# Redesigning a nanobody against a B-like cyclin

The target was a B-like cyclin from Pentapetalae: MIYTTIDTFYLTDQQLTNSPSRKDGIDEATETTLRIYGCDLIQESGILLRLPQAVIATAQVLFHRFYCKKSFAQFNVKKVAASCVWLASKLEENPRKARQVLIIFHRMECKRENLPMEYLDFYSKV

The starting nanobody, numbered sequentially rather than by an antibody scheme, was: EVQLVESGGGVVQPGGSLRLSCVASRITVRNHIIAWYRQTPGNQRDWLATISNSGGTSYADSVKGRFTVSRDNAKNTVYLQMNSLRPEDTALYYCRDLIDDYWGQGTLVTVSS

All structures and outcomes described here were predicted by computation, and none was measured in an experiment.

Step 1. Carrying serine 52 to leucine in CDR2 and isoleucine 99 to alanine in CDR3, the binder was predicted to interact far more weakly than the starting design. Ser52 had made no steady contact, whereas Ile99 had rested against target Tyr37 and hydrogen-bonded through its backbone to target Asn76. The variant could not be placed reliably on the target. Trimming Ile99 to a methyl group may have removed important packing, but the two replacements could not be judged separately, and neither was kept.

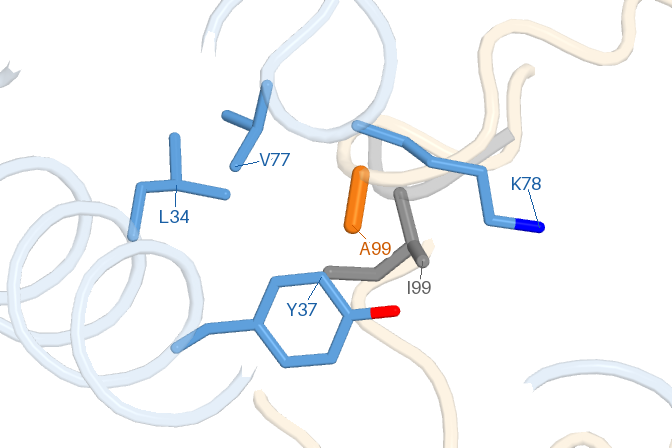
Isoleucine 99 to alanine, with the old side chain in gray, the new one in orange, and target Leu34, Tyr37, Val77 and Lys78 in blue. The close-ups each come from a single predicted structure, whose polar contacts are dashed; the text follows the consensus of the predictions, so the two can differ.

Step 2. For serine 58 to aspartate in CDR2 with aspartate 100 to proline in CDR3, the computed verdict was a large loss. Ser58 had hydrogen-bonded to target Asp27, and Asp100 had formed a salt bridge with target Lys78. No dependable pose emerged, but chemistry suggested two problems: aspartate at 58 would face another negative charge, and proline at 100 would give up the salt bridge while constraining the loop. The starting design remained the current lead.

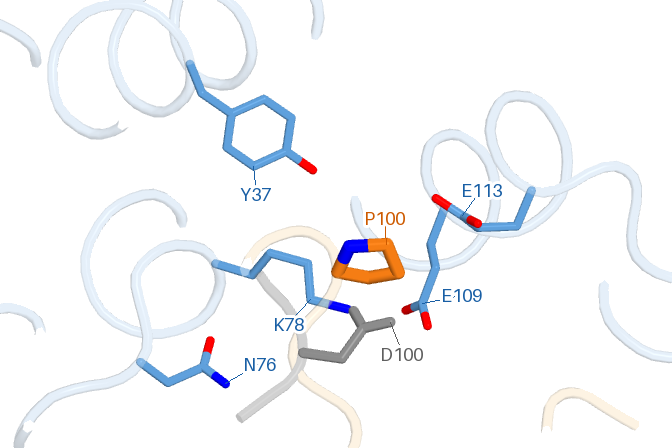
Aspartate 100 to proline, shown with target Asn76, Lys78 and Glu109.

Step 3. Leucine 98 to threonine and aspartate 101 to tyrosine, both in CDR3, made for an essentially unchanged binder in the prediction. Residue 98 shifted its packing from target Leu34 to Thr30, and Tyr101 lay against target Ala73, where the aspartate had only grazed Asn76. Elsewhere, the framework gained hydrogen bonds to target Gly25 and Asp27, while binder Arg96 lost its bond to the Ala73 backbone. Gains and losses may have cancelled, and the pair was set aside.

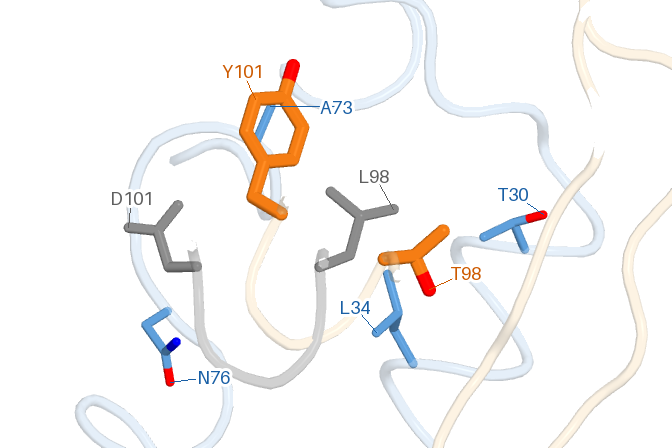
Leucine 98 to threonine and aspartate 101 to tyrosine, with target Thr30, Leu34, Ala73 and Asn76.

Step 4. With isoleucine 99 to threonine, the binder's modelled interaction was weaker than that of the current lead. Threonine preserved both the packing against target Tyr37 and the backbone bond to Asn76, so the contacts alone did not explain the drop. A smaller, more polar side chain probably covered the aromatic ring less well. Ile99 stayed.

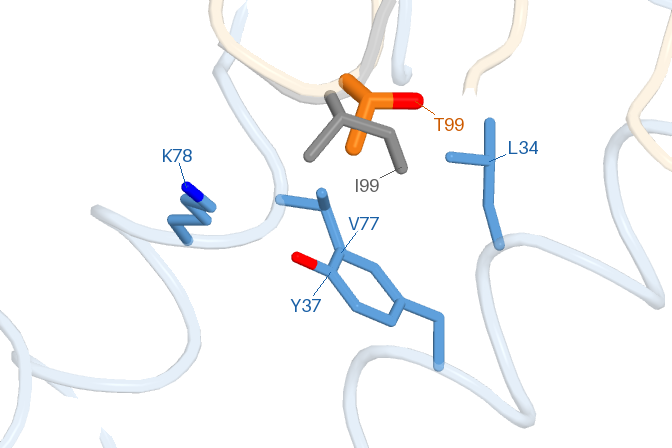
Isoleucine 99 to threonine, among target Leu34, Tyr37, Val77 and Lys78.

Step 5. For arginine 26 to valine with threonine 28 to glutamine, both in CDR1, the predicted verdict was a gain. Arg26 had packed against and hydrogen-bonded to target Tyr119, whereas valine only brushed that area. Gln28 retained the bond from its own backbone to target Glu113, added one to that residue's backbone, and packed against it, although binder His32 stopped doing so. Glutamine's longer reach plausibly helped, but removing the arginine might also have contributed. Both replacements entered the current lead.

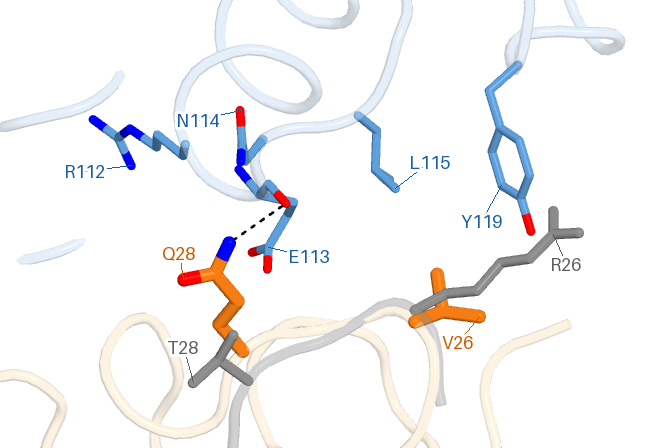
Arginine 26 to valine and threonine 28 to glutamine, with target Arg112, Glu113, Asn114, Leu115 and Tyr119.

Step 6. Valine 26 to isoleucine and asparagine 31 to threonine, again in CDR1, made for a worse predicted binder. The larger residue at 26 still only skimmed the target. Asn31 had hydrogen-bonded to the backbone of target Arg112, and Thr31 bonded to Glu113 instead. That may have been a poor exchange, since Glu113 already had several partners, though neither replacement was tested alone. Both were dropped.

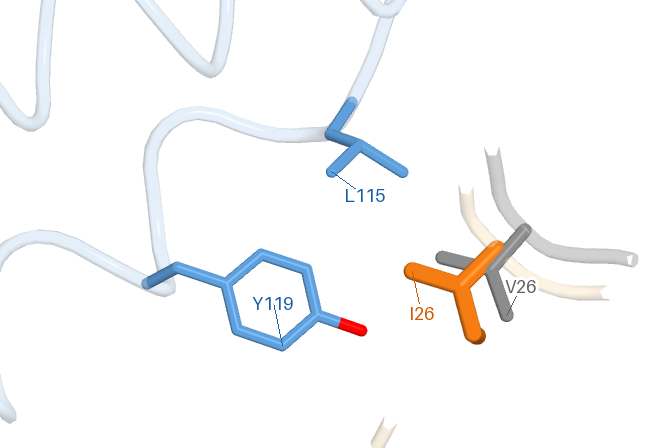
Valine 26 to isoleucine, beside target Leu115 and Tyr119.

Step 7. Carrying asparagine 53 to aspartate in CDR2, the binder formed a predicted interaction that roughly matched that of the current lead. Both side chains made only glancing contact with target Thr33 and Tyr37. A new charge in a residue of similar shape apparently mattered little at this edge of the interface, and Asn53 was retained.

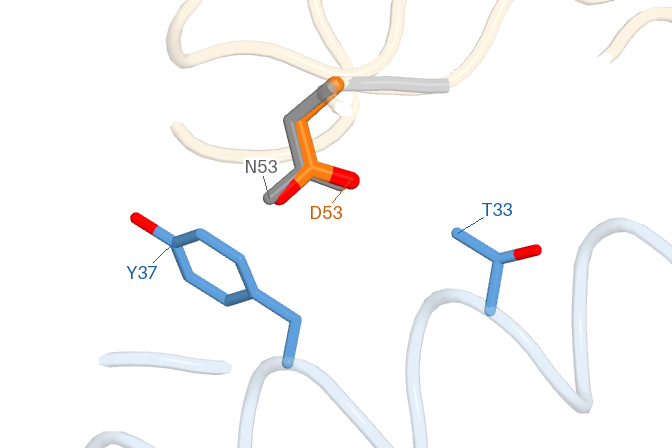
Asparagine 53 to aspartate, near target Thr33 and Tyr37.

Step 8. The computed verdict on threonine 50 to asparagine in CDR2 was a loss. Threonine had both hydrogen-bonded to and packed against target Thr30. Asparagine kept only the bond, and binder Leu98 also lost its packing with target Leu34. Preserving a hydrogen bond seemed insufficient when the nonpolar contact around it fell away, so Thr50 stayed.

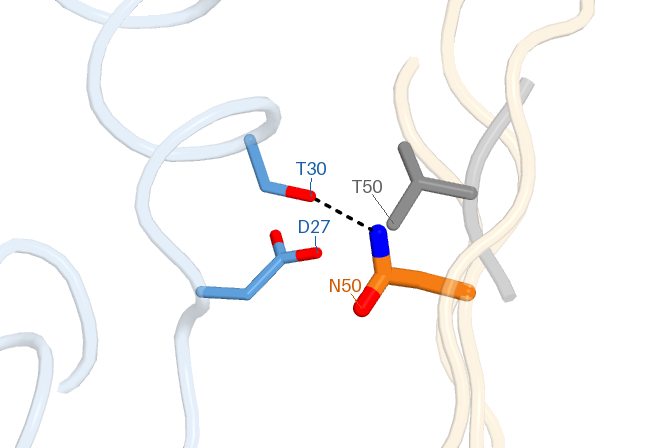
Threonine 50 to asparagine, with target Asp27 and Thr30.

Step 9. Asparagine 31 to glycine in CDR1 and isoleucine 99 to leucine in CDR3 made for a worse binder in the model. Glycine lost the bond to the backbone of target Arg112, and nearby Gln28 no longer packed against target Glu113. Leucine maintained the contacts with target Tyr37 and Asn76 but lacked isoleucine's packing against Lys78. A looser CDR1, altered branching at 99, or both could have been responsible. Neither replacement was kept.

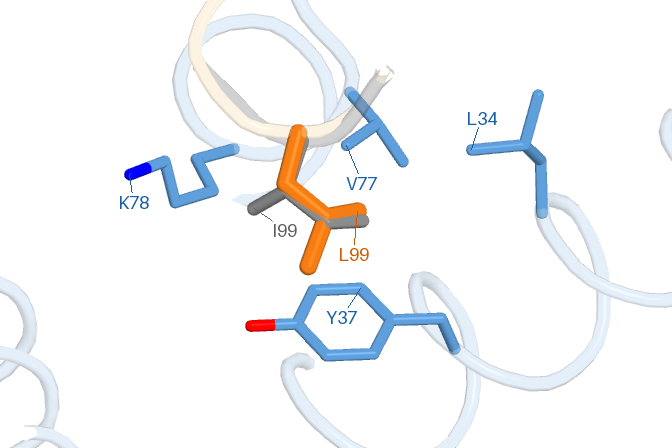
Isoleucine 99 to leucine, among target Leu34, Tyr37, Val77 and Lys78.

Step 10. With aspartate 101 to alanine in CDR3, the binder was expected to hold the target about as well as the current lead. Target Asn76 lost its hydrogen bonds to residue 101 and the Ile99 backbone, and binder Ile27 lost its packing with target Glu113. Meanwhile, Ile99 gained contact with target Val77. The aspartate appeared dispensable, perhaps because the new packing compensated, but alanine offered no advantage and was not adopted.

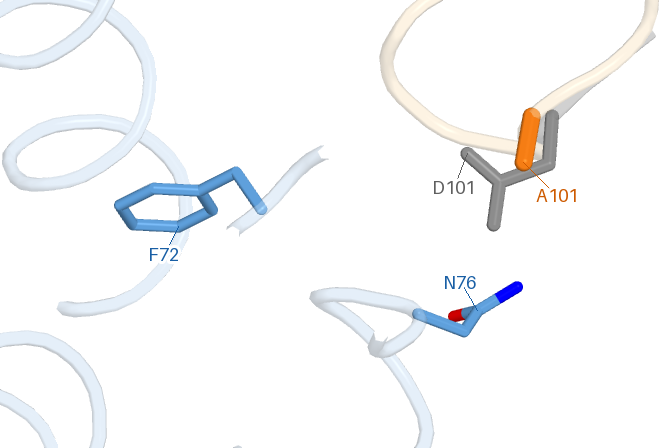
Aspartate 101 to alanine, beside target Phe72 and Asn76.

Step 11. For glutamine 28 to threonine in CDR1 with serine 52 to lysine in CDR2, the predicted verdict was a large loss. Returning to threonine removed glutamine's extra bond and packing at target Glu113. Ser52 had rested on target Thr33 in the current lead, while lysine lay against Ala29 and Thr30 without forming a salt bridge. Binder Thr50 also lost its packing with Thr30. The reversion probably cost something, but lysine's share could not be separated, and both were discarded.

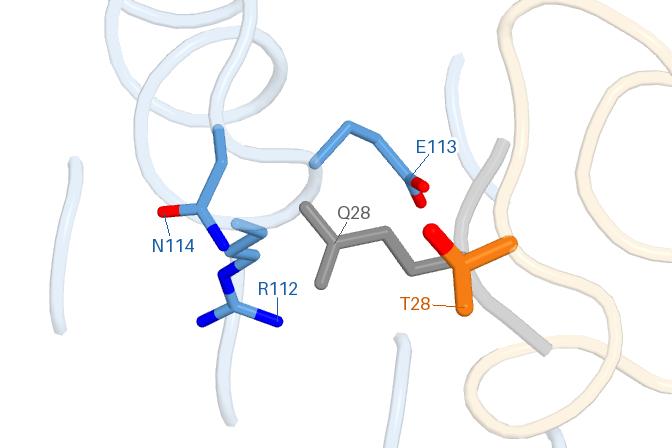
Glutamine 28 to threonine, with target Arg112, Glu113 and Asn114.

Step 12. Serine 52 to glutamine alone made for a binder of about the same predicted strength. In place of serine's packing, glutamine hydrogen-bonded to target Thr33 and the backbone of Ala29. However, binder Thr50 lost both of its interactions with target Thr30, and Leu98 lost its packing with target Leu34. The new bonds seemed only to repay what the neighbours gave up, so the current lead stood.

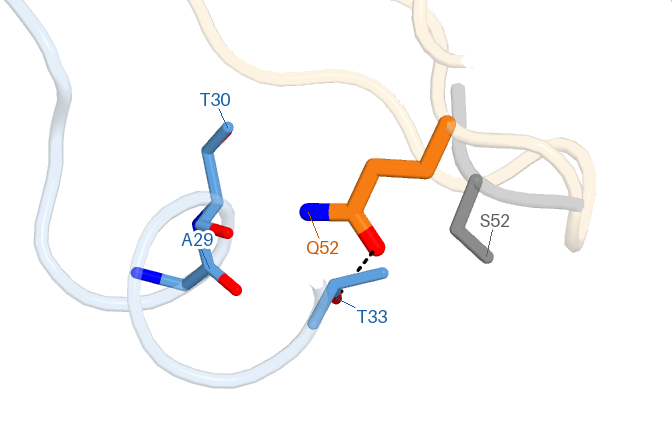
Serine 52 to glutamine, with target Ala29, Thr30 and Thr33.

Step 13. Carrying isoleucine 27 to histidine in CDR1 and serine 52 to leucine in CDR2, the binder formed a stronger predicted interaction than the current lead. Histidine preserved the packing against target Glu113 and added a hydrogen bond to Glu109, which isoleucine's side chain could not offer. Binder Val26 also settled against target Leu115. Leu52 covered target Ala29 and Thr30 rather than Thr33, while binder Thr50 lost its contacts with Thr30 and Trp47 its packing with target Asp27. Either replacement could have driven the gain, and both were carried forward. The result also suggested that alanine at 99 had been the likelier problem in step 1.

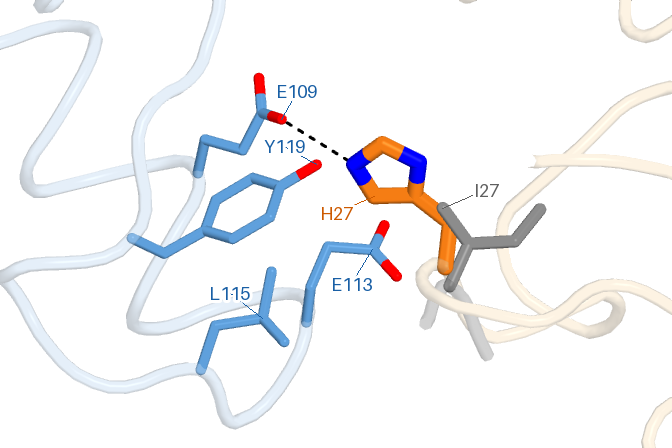
Isoleucine 27 to histidine, with target Glu109, Glu113, Leu115 and Tyr119.

Step 14. For histidine 27 to asparagine with leucine 52 to asparagine, the modelled verdict was a large loss. Asn27 still lay against target Glu113 but made no bond to Glu109. Asn52 left target Ala29 and Thr30 for Thr33, and binder Trp47 and Thr50 recovered their packing. That recovery did not rescue the design, which suggested that the Glu109 bond, the coverage by residue 52, or both mattered more. His27 and Leu52 stayed.

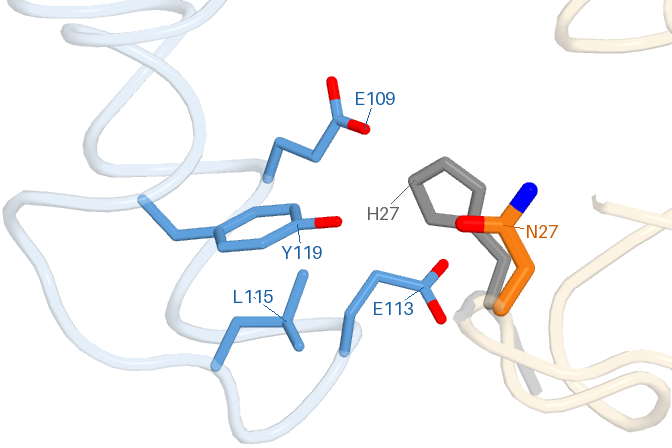
Histidine 27 to asparagine, with target Glu109, Glu113, Leu115 and Tyr119.

Step 15. Histidine 32 to aspartate and isoleucine 33 to glycine, both in CDR1, made for a far worse predicted binder. His32 had hydrogen-bonded to target Glu113, and Ile33 had sat against target Thr33 and Leu34. No trustworthy complex was obtained for the variant. Aspartate would probably repel Glu113, while glycine would remove a hydrophobic contact and make the chain more flexible. The pair was rejected.

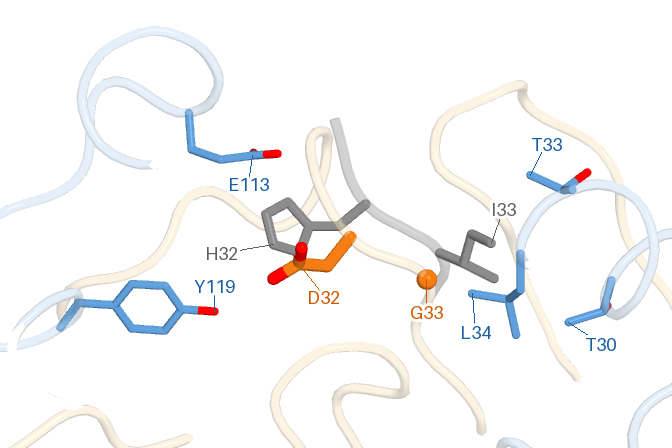
Histidine 32 to aspartate and isoleucine 33 to glycine, with target Thr30, Thr33, Leu34, Glu113 and Tyr119.

Step 16. With leucine 52 to arginine, the binder's computed interaction was stronger than that of the current lead. Arginine kept the packing against target Ala29 and Thr30, extended it to Thr33, hydrogen-bonded to Thr30 and formed a salt bridge with Asp27. The binder's framework Tyr37 also gained a bond to the backbone of target Asp24, and Leu98 met target Ile26. Arginine's long stem and charged tip apparently combined the packing seen with leucine and lysine with polar bonds that neither had made. This replacement was kept.

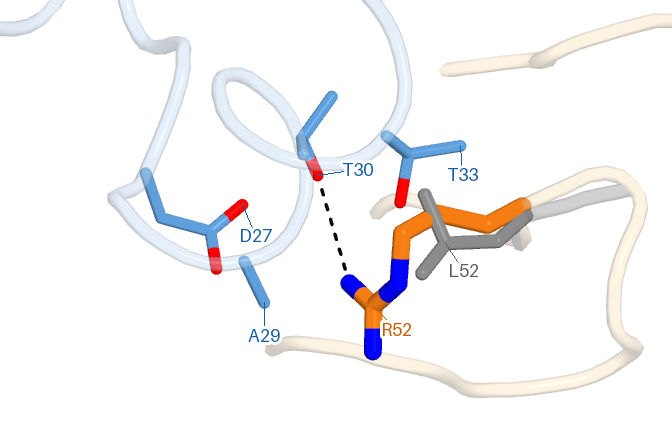
Leucine 52 to arginine, with target Asp27, Ala29, Thr30 and Thr33.

The best design overall came from step 16 and was predicted to bind far better than the start. It carried arginine 26 to valine, isoleucine 27 to histidine, threonine 28 to glutamine and serine 52 to arginine.

Its sequence was: EVQLVESGGGVVQPGGSLRLSCVASVHQVRNHIIAWYRQTPGNQRDWLATIRNSGGTSYADSVKGRFTVSRDNAKNTVYLQMNSLRPEDTALYYCRDLIDDYWGQGTLVTVSS

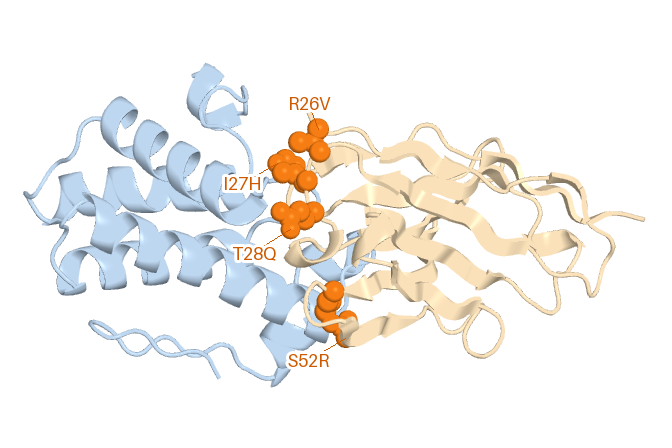
The whole final complex, with the target in pale blue, the binder in pale orange and the side chains that differ from the start as orange spheres.

Against target Glu109, Arg112 and Glu113, the predictions favored a CDR1 rich in hydrogen-bond donors: His27, Gln28, Asn31 and His32. Beside them, Val26 supplied nonpolar contact with target Leu115 and Tyr119. These positions were changed only in pairs, so the evidence supported the set more firmly than any one member.

Along target residues 24 to 34, the predictions favored packing combined with polar bonds. Arg52 was the clearest case, lying along the helix and reaching target Asp27. Hydrophobic Ile33 and Leu98, the small donor Ser58, and framework Tyr37 and Trp47 completed this side of the binder, and threonine was preferred to asparagine at 50. In CDR3, the favored arrangement kept hydrophobic Ile99 against target Tyr37 and Lys78, acidic Asp100 paired with Lys78, and Arg96 bonded to the backbone of target Ala73.

The predictions disfavored designs that shrank binder Ile33 or Ile99, put aspartate at 32 or 58 opposite the target's acidic residues, or placed proline at 100, although most of those replacements also came in pairs. Positions 53 and 101 tolerated what was tried without benefit, and extra hydrogen bonds alone did not ensure a predicted gain when neighbouring contacts were lost.